The target is a Fur family transcriptional regulator from a Rhodospirillaceae bacterium.

Target sequence: MPCKDHEGCITTALEVADRICSEKQLKFTKLRKDILRMIWEEHVPQKAYDLLDKLQTTNHSAKPATVYRTLDFLLKNGFIHKVSSLNAFVGCSDPSNHEECYFLICDSCNEISEYCDPAISSAIRTITDKNQFMVLSTTLEIAGKCNECAQVLD

Starting minibinder sequence: GLLTITVTFRNPSGDEQTVTFTIDDDDIDPDGPQRYPIDYIDGDKVYPATLYVSPDRDSSDRDIKVELGVDSDDDDDVEEVELEVTILDN

Computed backbone of the complex, before any changes:
């Protein structure tokens, strides 16, 4: 579902995370909230050191591990996705179905489209079941050119 | 190349832990640290924790930084635990 109101989507993502944390008896600390907000505020995936630089403007003592640990928390609980090909992070639009979502990545502008398609998840499961392979994680990132960048190449 | 990293630290209860592991220094990236999971022991309690290995970005030499992140049930705060780090090139 496309987000037409960026500030509203940020607010919704933070409210959903707060509710899920409350349900799981996890603390959604100011640091965890601030990092998640920073990731959602940008339209491109955010790298760990970009987040550290932003955090250090208000918390001079912040260290790389401060960010790494927070990212690990947000990843573990499905609030963000790691874009492995870019080694960067984006917000997850649907934390409850986090494992069903995959990405189209424009390698010119780094714009990312999240899509969630049970047919893809089912096809992957068919292959892994046939091979009796225990899945720990799945990453599907499709690199290419968005419509705008593809037209420039013409 | 492979690096052998030995980390020694003391918890608030006064117990000392030592962990030794190897990493490939070619895999160290500031936006993707190497992670080594450990159990952080404090008295009778055991917490999941991670040793993070990343480049020391404030160093002009290719120094690495090792940091401990403890995940406790009650707190997200970073424990300020002094690490003693020894690095051996293999």
């Amino acid at each position: 579902m496309p987000c037409k109101d960026h500030e509203g989507c940020i607010t919704t993502a933070l409210e959903v995370a707060d509710r899920i944390c409350s349900e799981k008896q996890l603390k959604f600390t100011k640091l965890r909230k601030d990092i998640l907000r920073m990731i959602w505020e940008e339209h491109v995936p955010q790298k760990a050191y970009d987040l550290l630089d932003k955090l250090q403007t208000t918390n001079h003592s912040a260290k790389p591990a401060t960010v790494y640990r927070t990212l690990d928390f947000l990843l573990k609980n499905g609030f963000i996705h790691k874009v492995s090909s870019l080694n960067a992070f984006v917000g997850c639009s649907d934390p409850s179905n986090h494992e069903e979502c995959y990405f189209l990545i424009c390698d010119s502008c780094n714009e990312i489209s999240e899509y969630c398609d049970p047919a893809i998840s089912s096809a992957i499961r068919t292959i892994t079941d046939k091979n009796q392979f225990m899945v720990l994680s799945t990453t599907l990132e499709i690199a290419g050119k968005c419509n705008e960048c593809a037209q420039v190449l013409d | 190349g492979l690096l052998t990293i030995t980390v020694t630290f003391r918890n608030p209860s006064g117990d000392e832990q030592t962990v030794t592991f190897t990493i490939d220094d070619d895999d160290i990236d500031p936006d993707g640290p190497q992670r080594y999971p450990i159990d952080y022991i404090d008295g009778d309690k055991v917490y999941p924790a991670t040793l993070y290995v990343s480049p020391d970005r404030d160093s002009s030499d290719r120094d690495i930084k090792v940091e401990l992140g403890v995940d406790s049930d009650d707190d997200d705060d970073v424990e300020e635990v002094e690490l003693e780090v020894t690095i051996l090139d293999n």

All structures here are computed rather than measured, so every effect on binding should be read as a prediction.

The first variant carries p.Asp29Trp and p.Arg57Lys, both in binder loops. Asp29 only grazes the target's Asn87, while Arg57 packs on target Tyr49 and forms a salt bridge with Asp53. Predicted affinity decreases sharply against the starting design, and no reliable binding pose emerges. Lysine keeps the charge but lacks arginine's flat guanidinium group, which may suit a spot between a ring and a carboxylate. The bulky tryptophan could equally be responsible.

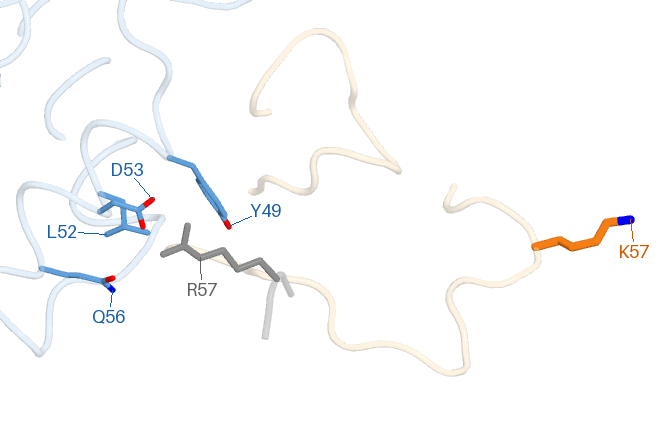
The p.Arg57Lys edit, overlaid on the earlier pose near target Tyr49 and Asp53, with the old side chain gray, the new one orange and target residues blue. Each close-up shows one of several predicted models, with close polar atoms joined by dashes; only those that persist from model to model count as bonds in the text.

The edit p.Glu67Gln alters a binder strand residue that packs on the target's helical Pro64 and Ala65 and hydrogen-bonds to the Ala65 backbone. On its own, it makes predicted affinity decrease. Glutamine retains both interactions with Ala65 but loses Pro64. Because the two side chains are so similar in shape, the negative charge probably matters, perhaps through the nearby target Lys63, although no salt bridge is seen.

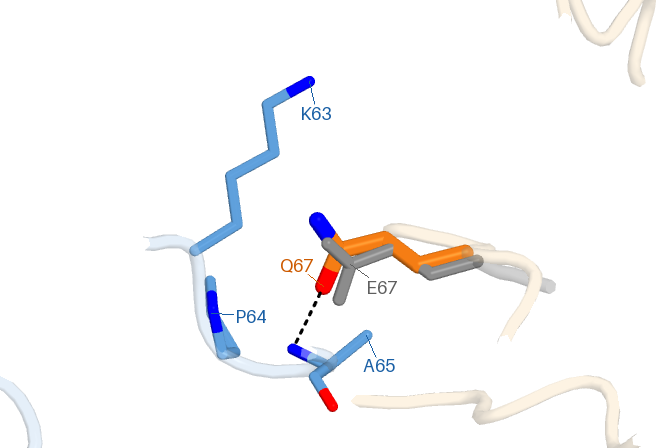
The p.Glu67Gln edit beside target Lys63, Pro64 and Ala65.

Next, p.Glu67Leu is paired with p.Asp76Glu, at a binder loop residue whose backbone hydrogen-bonds to target Arg69. Predicted affinity decreases. Leucine packs on target Ala65 alone and cannot supply glutamate's hydrogen bond, while Glu76 gives up Arg69 and merely brushes Thr29. Binder Glu80 gains packing on target Lys63 and Ala65, but binder Asp31 loses its bond to Ala48, and Ser54 its packing on Tyr68. The lost polar contacts are a plausible cause.

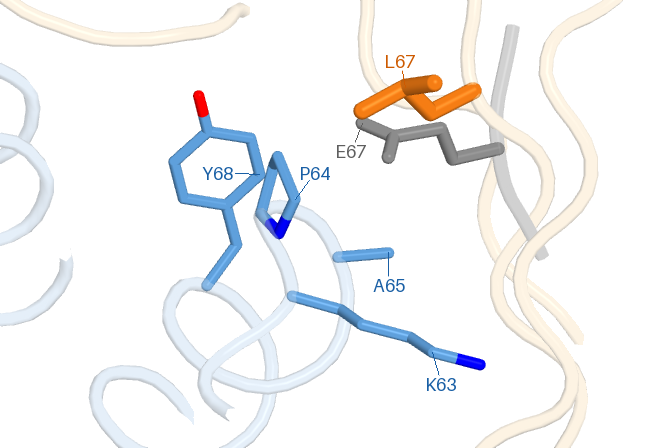
The p.Glu67Leu edit with target Lys63, Pro64, Ala65 and Tyr68.

Another variant combines p.Pro30Ile and p.Gly69Glu. In a binder loop, Pro30 rests on target Tyr49 and hydrogen-bonds through its backbone to Tyr68; the strand residue Gly69 hardly reaches target Arg69. The result is a large decrease in predicted affinity, with the binder's placement left uncertain. Removing proline may loosen a loop that serves both tyrosines, or glutamate may crowd the space glycine leaves open.

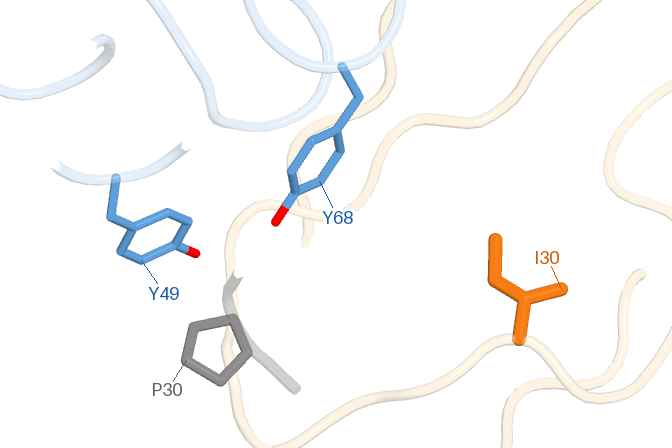
The p.Pro30Ile edit, overlaid on the earlier pose, with target Tyr49 and Tyr68.

The edits p.Asp29Gln and p.Pro33Ala share a binder loop, where Asp29 skims target Asn87 and Pro33 packs on Tyr68. Here predicted affinity decreases. Both new residues keep those contacts, and binder Gly32 gains a backbone hydrogen bond to Tyr68. However, binder Pro30 loses both target tyrosines and Asp31 loses its bond to Ala48. This suggests that Pro33 helps shape the loop for its neighbors, though the glutamine may contribute.

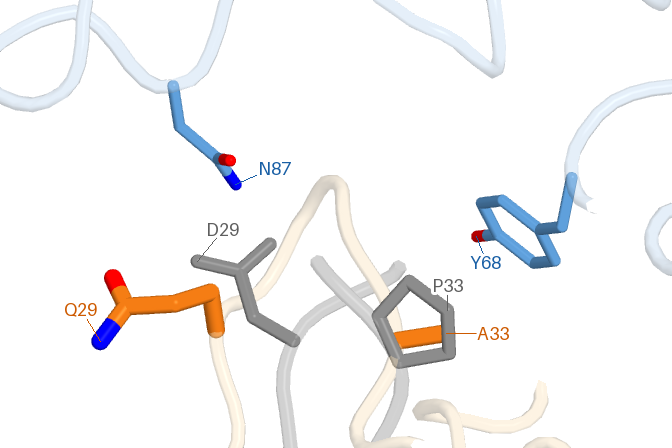
The p.Pro33Ala and p.Asp29Gln edits with target Tyr68 and Asn87.

With p.Pro33Tyr and p.Glu67Phe, aromatic rings replace the binder's proline on target Tyr68 and its glutamate on Pro64 and Ala65. Predicted affinity decreases. Tyr33 spreads across target Ala48, Tyr68 and Leu71, and new contacts appear elsewhere, including a salt bridge from binder Asp31 to target Lys47. Yet Phe67 holds only Pro64, and binder Pro30 and Asp31 suffer the same losses as with alanine at position 33. The added packing apparently cannot make up for what is displaced.

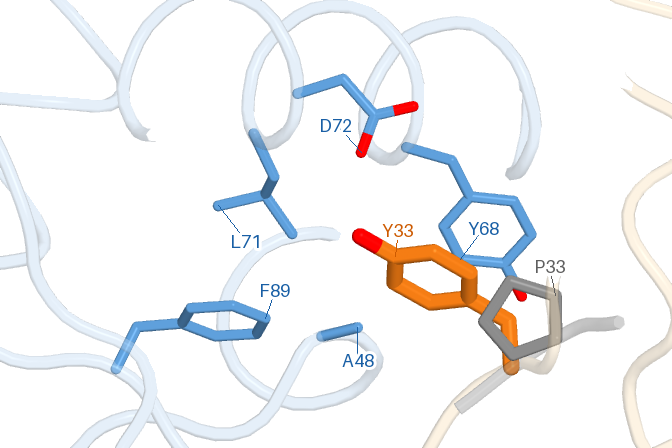
The p.Pro33Tyr edit among target Ala48, Tyr68, Leu71 and Asp72.

Two neighbors on one binder strand change in p.Tyr52Ile and p.Ser54Trp. Tyr52 packs on target Tyr68 and Arg69 and hydrogen-bonds to Asp72, all on one helix, and Ser54 also lies against Tyr68. Predicted affinity decreases steeply, and the model cannot settle on a complex. Isoleucine offers neither ring nor hydroxyl, and tryptophan may be too large for serine's place; the two effects cannot be separated.

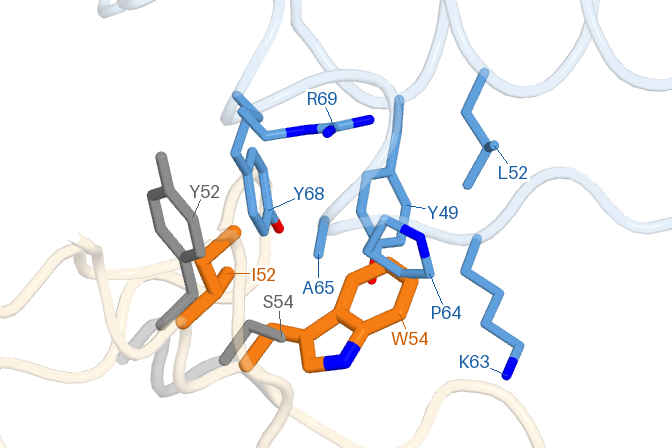
The p.Tyr52Ile and p.Ser54Trp edits, overlaid on the earlier pose, near target Tyr49, Tyr68 and Arg69.

The single edit p.Gly69Ala adds a methyl group where the binder just grazes target Arg69. Predicted affinity is essentially unchanged. Alanine makes the same faint contact, and binder Asp76 picks up packing on target Leu31. A small side chain seems to fit here without adding anything, and the starting design remains the best design so far.

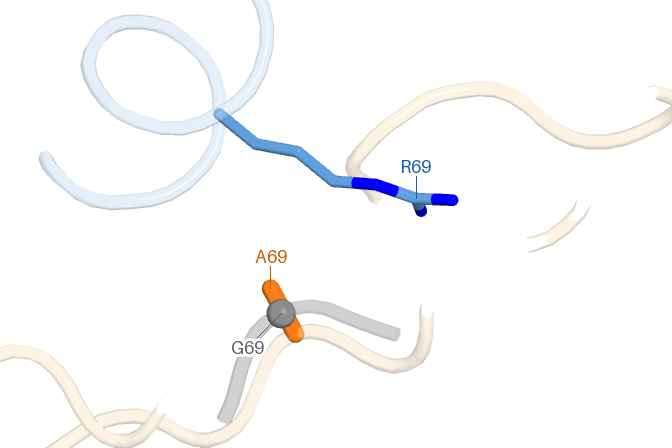
The p.Gly69Ala edit beside target Arg69.

The pair p.Tyr52Trp and p.Glu67Ala replaces the binder residues that hydrogen-bond to target Asp72 and Ala65, respectively. A large decrease in predicted affinity follows, without a trustworthy pose. Tryptophan is aromatic but places its hydrogen-bond donor differently from tyrosine, and alanine has no polar group to offer. Two attachments to the same target helix may therefore fail together.

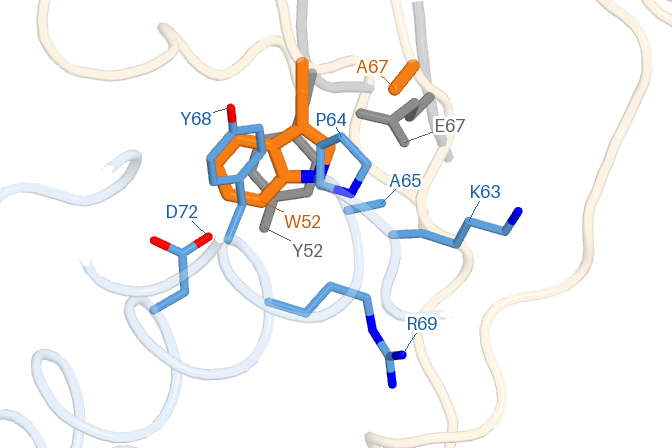
The p.Tyr52Trp and p.Glu67Ala edits near target Pro64, Ala65, Tyr68, Arg69 and Asp72.

In p.Pro33Arg and p.Tyr52His, both original binder residues pack on target Tyr68. Predicted affinity decreases greatly, and no convincing bound arrangement is found. Histidine may be too short to reach target Asp72 as tyrosine does, while arginine removes proline's constraint on the loop.

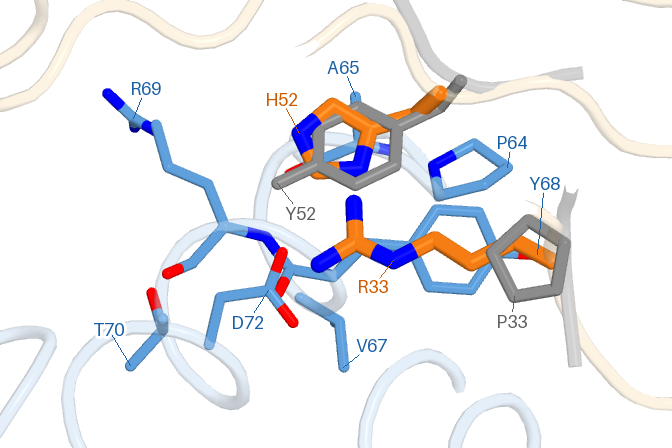
The p.Tyr52His and p.Pro33Arg edits, overlaid on the earlier pose, near target Tyr68, Arg69 and Asp72.

The edits p.Lys65Leu and p.Val70Leu lie on the binder strand that carries Glu67. Lys65 packs on target Pro64, and Val70 makes only slight contact with Arg69. Predicted affinity increases, and this variant becomes the best design so far. Leu65 keeps the packing on Pro64, the Leu70 backbone hydrogen-bonds to Arg69, and the backbone of binder Pro55 gains a bond to target Tyr49. Leucine plausibly suits the nonpolar proline ring and removes a positive charge near target Lys63, but neither edit is tested alone.

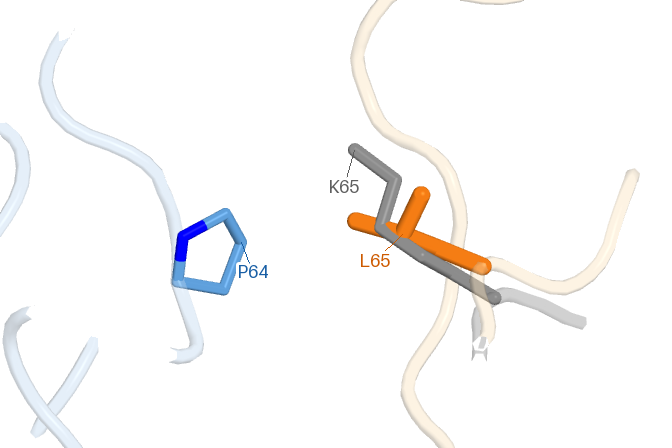
The p.Lys65Leu edit against target Pro64.

On that background come two loop edits, p.Gly32Asp and p.Asp73Gly. Binder Gly32 scarcely touches target Asn87, and the backbone of binder Asp73 hydrogen-bonds to target Arg32. Together they increase predicted affinity, so both are carried forward. Asp32 forms a salt bridge with Lys82 and packs on Asn87, both on target strands. Gly73 preserves the backbone bond, which needs no side chain, while the bond from binder Pro55 disappears. The wider reach of Asp32 is an appealing explanation, although added flexibility at position 73 could also help.

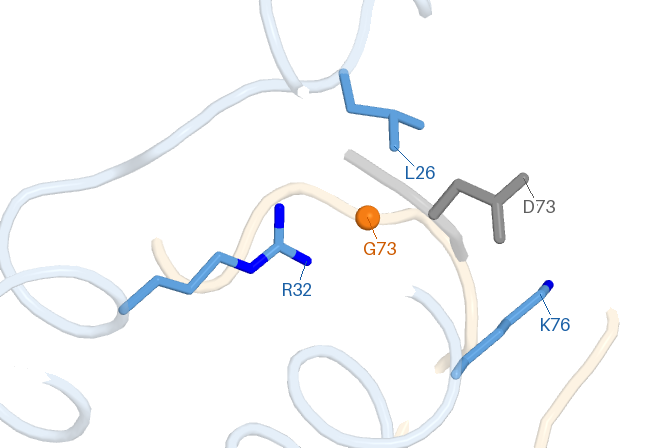
The p.Asp73Gly edit near target Leu26, Arg32 and Lys76.

The combination of p.Pro33Phe and p.Tyr52Met changes the binder proline on target Tyr68 and the tyrosine that spans Tyr68, Arg69 and Asp72. Predicted affinity decreases sharply from the best design so far, leaving no dependable pose. Both replacements are hydrophobic, but that is probably insufficient: phenylalanine cannot restrain the backbone, and methionine cannot replace the hydroxyl's bond to Asp72.

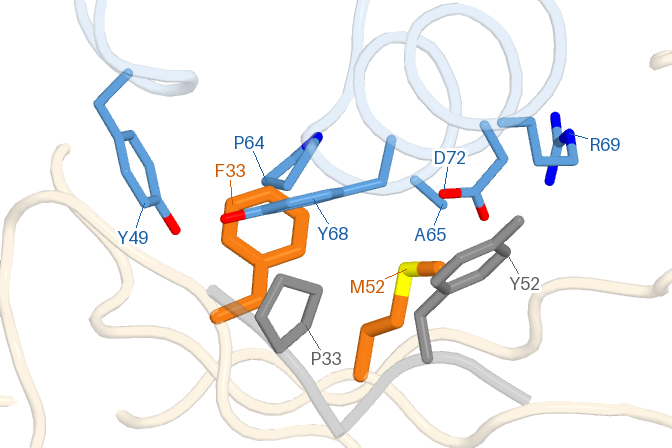
The p.Tyr52Met and p.Pro33Phe edits near target Tyr49, Tyr68, Arg69 and Asp72.

The edit p.Asp75Glu lengthens a binder loop residue that hydrogen-bonds to target Thr29 and packs on Thr29 and Leu31. Predicted affinity stays about level, and the edit is not kept. Glu75 exchanges those contacts for a backbone hydrogen bond to target Arg69, suggesting that this loop has more than one comparable way to sit.

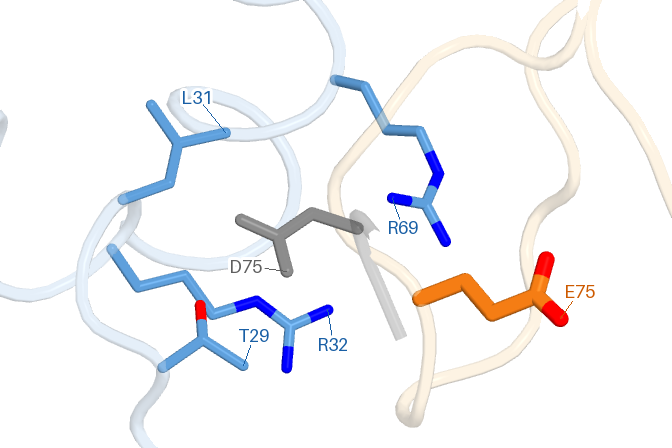
The p.Asp75Glu edit with target Thr29, Leu31, Arg32 and Arg69.

In the variant with p.Ile23Val and p.Asp32Asn, the binder strand residue Ile23 has no lasting target contact, whereas Asp32 pairs with target Lys82 and packs on Asn87. There is little change in predicted affinity, and neither edit is retained. Val23 stays out of the interface, and Asn32 keeps the packing while hydrogen-bonding to Lys82. Binder Pro55 and Arg57 gain bonds to target Tyr49 and Gln56, respectively. A neutral polar partner thus seems adequate for Lys82, unless those gains mask a loss.

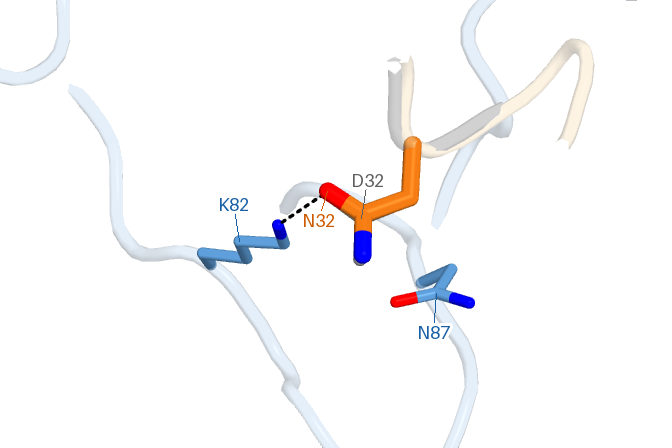
The p.Asp32Asn edit beside target Lys82 and Asn87.

The edit p.Glu67Gln is now made in the best design so far, where the glutamate still contacts target Pro64 and Ala65. Predicted affinity decreases. As before, glutamine holds Ala65 and lets go of Pro64. New contacts from binder Gly73 to target Arg69 and from binder Val78 to Ala65 do not compensate. The same result on two backgrounds strengthens the case for the carboxylate.

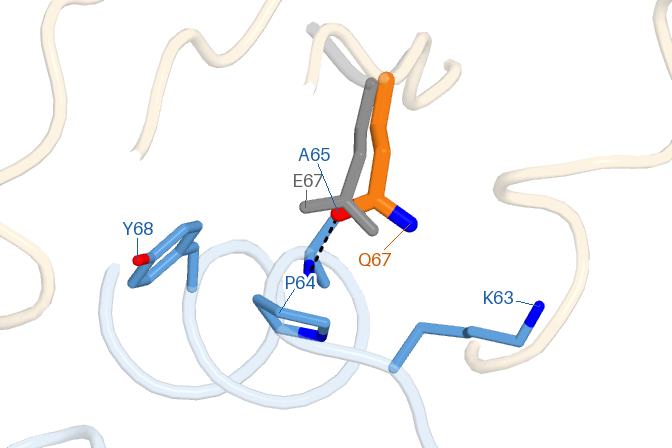
The p.Glu67Gln edit near target Lys63, Pro64, Ala65 and Tyr68.

The edit p.Ser54Ala removes the hydroxyl from a binder strand residue that packs on target Tyr68. Predicted affinity increases, making this the best design so far. Alanine touches Tyr68 only lightly and no new contact appears, so the contacts do not explain the gain. One possibility is that serine's hydroxyl sheds water on binding without finding a partner.

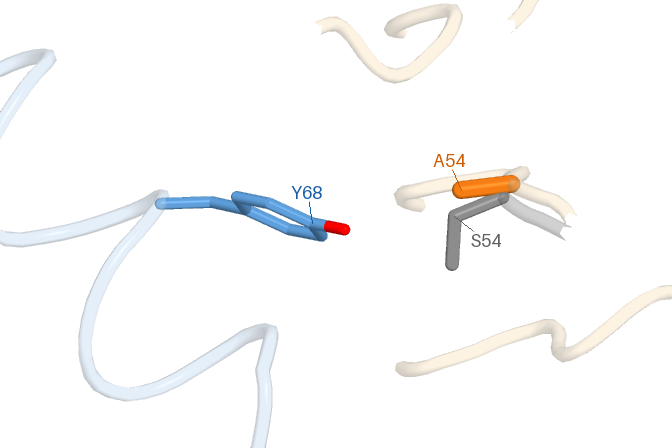
The p.Ser54Ala edit beside target Tyr68.

With p.Pro33Glu, the binder's loop proline on target Tyr68 is the only residue changed. Predicted affinity decreases greatly, and the complex can no longer be modeled with confidence. Glutamate may pay for bringing a charge against the ring. Since small, aromatic and charged replacements all accompany decreases, however, the likeliest common factor is the loss of proline's rigid shape.

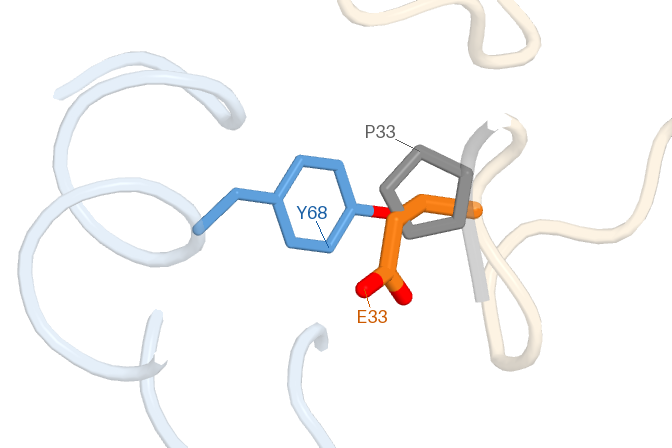
The p.Pro33Glu edit beside target Tyr68.

The best design overall carries p.Gly32Asp, p.Ser54Ala, p.Lys65Leu, p.Val70Leu and p.Asp73Gly. Its predicted affinity is far higher than that of the starting design, and its interface is modeled with confidence.

Final sequence: GLLTITVTFRNPSGDEQTVTFTIDDDDIDPDDPQRYPIDYIDGDKVYPATLYVAPDRDSSDRDILVELGLDSGDDDDVEEVELEVTILDN

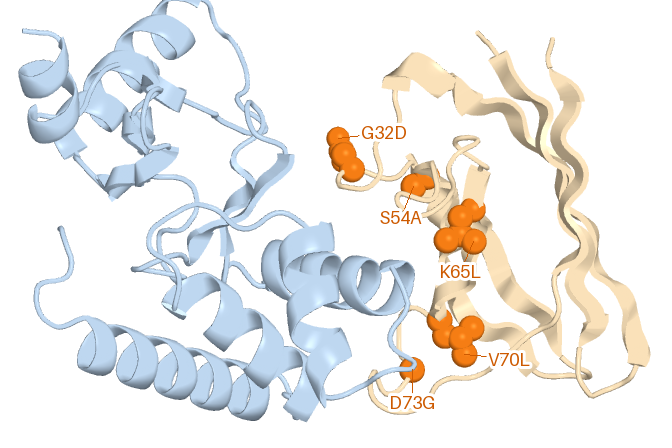
The final complex, with the target pale blue, the binder pale orange and the side chains that differ from the start as orange spheres.

The predictions favor a binder that closely follows the target helix from Pro64 to Asp72. Binder position 67 prefers glutamate, which packs on Pro64 and Ala65 and bonds to the Ala65 backbone. Tyrosine at 52 supplies a ring for target Tyr68 and Arg69 and a hydroxyl for Asp72, which also pairs with binder Arg35; its replacements all fare badly, though always alongside another edit. Alanine is favored at 54, and leucines at 65 and 70 are favored as a pair.

Around target Tyr49 and Tyr68, the models favor a loop with prolines at binder positions 30 and 33, the evidence being firmest for 33. That loop presents Asp31 to the backbone of target Ala48 and Tyr49, and an aspartate or asparagine at 32 to Lys82 and Asn87. Binder Arg57 links target Tyr49 and Asp53. In the final model, the backbones of binder Leu70 and Gly73 bond to target Arg69, and binder Asp75 pairs with target Arg32 and Arg69, though glutamate serves about as well at 75. The changes to avoid, on these predictions, are replacing the loop prolines or Tyr52, neutralizing Glu67, and adding bulk at the cost of existing hydrogen bonds.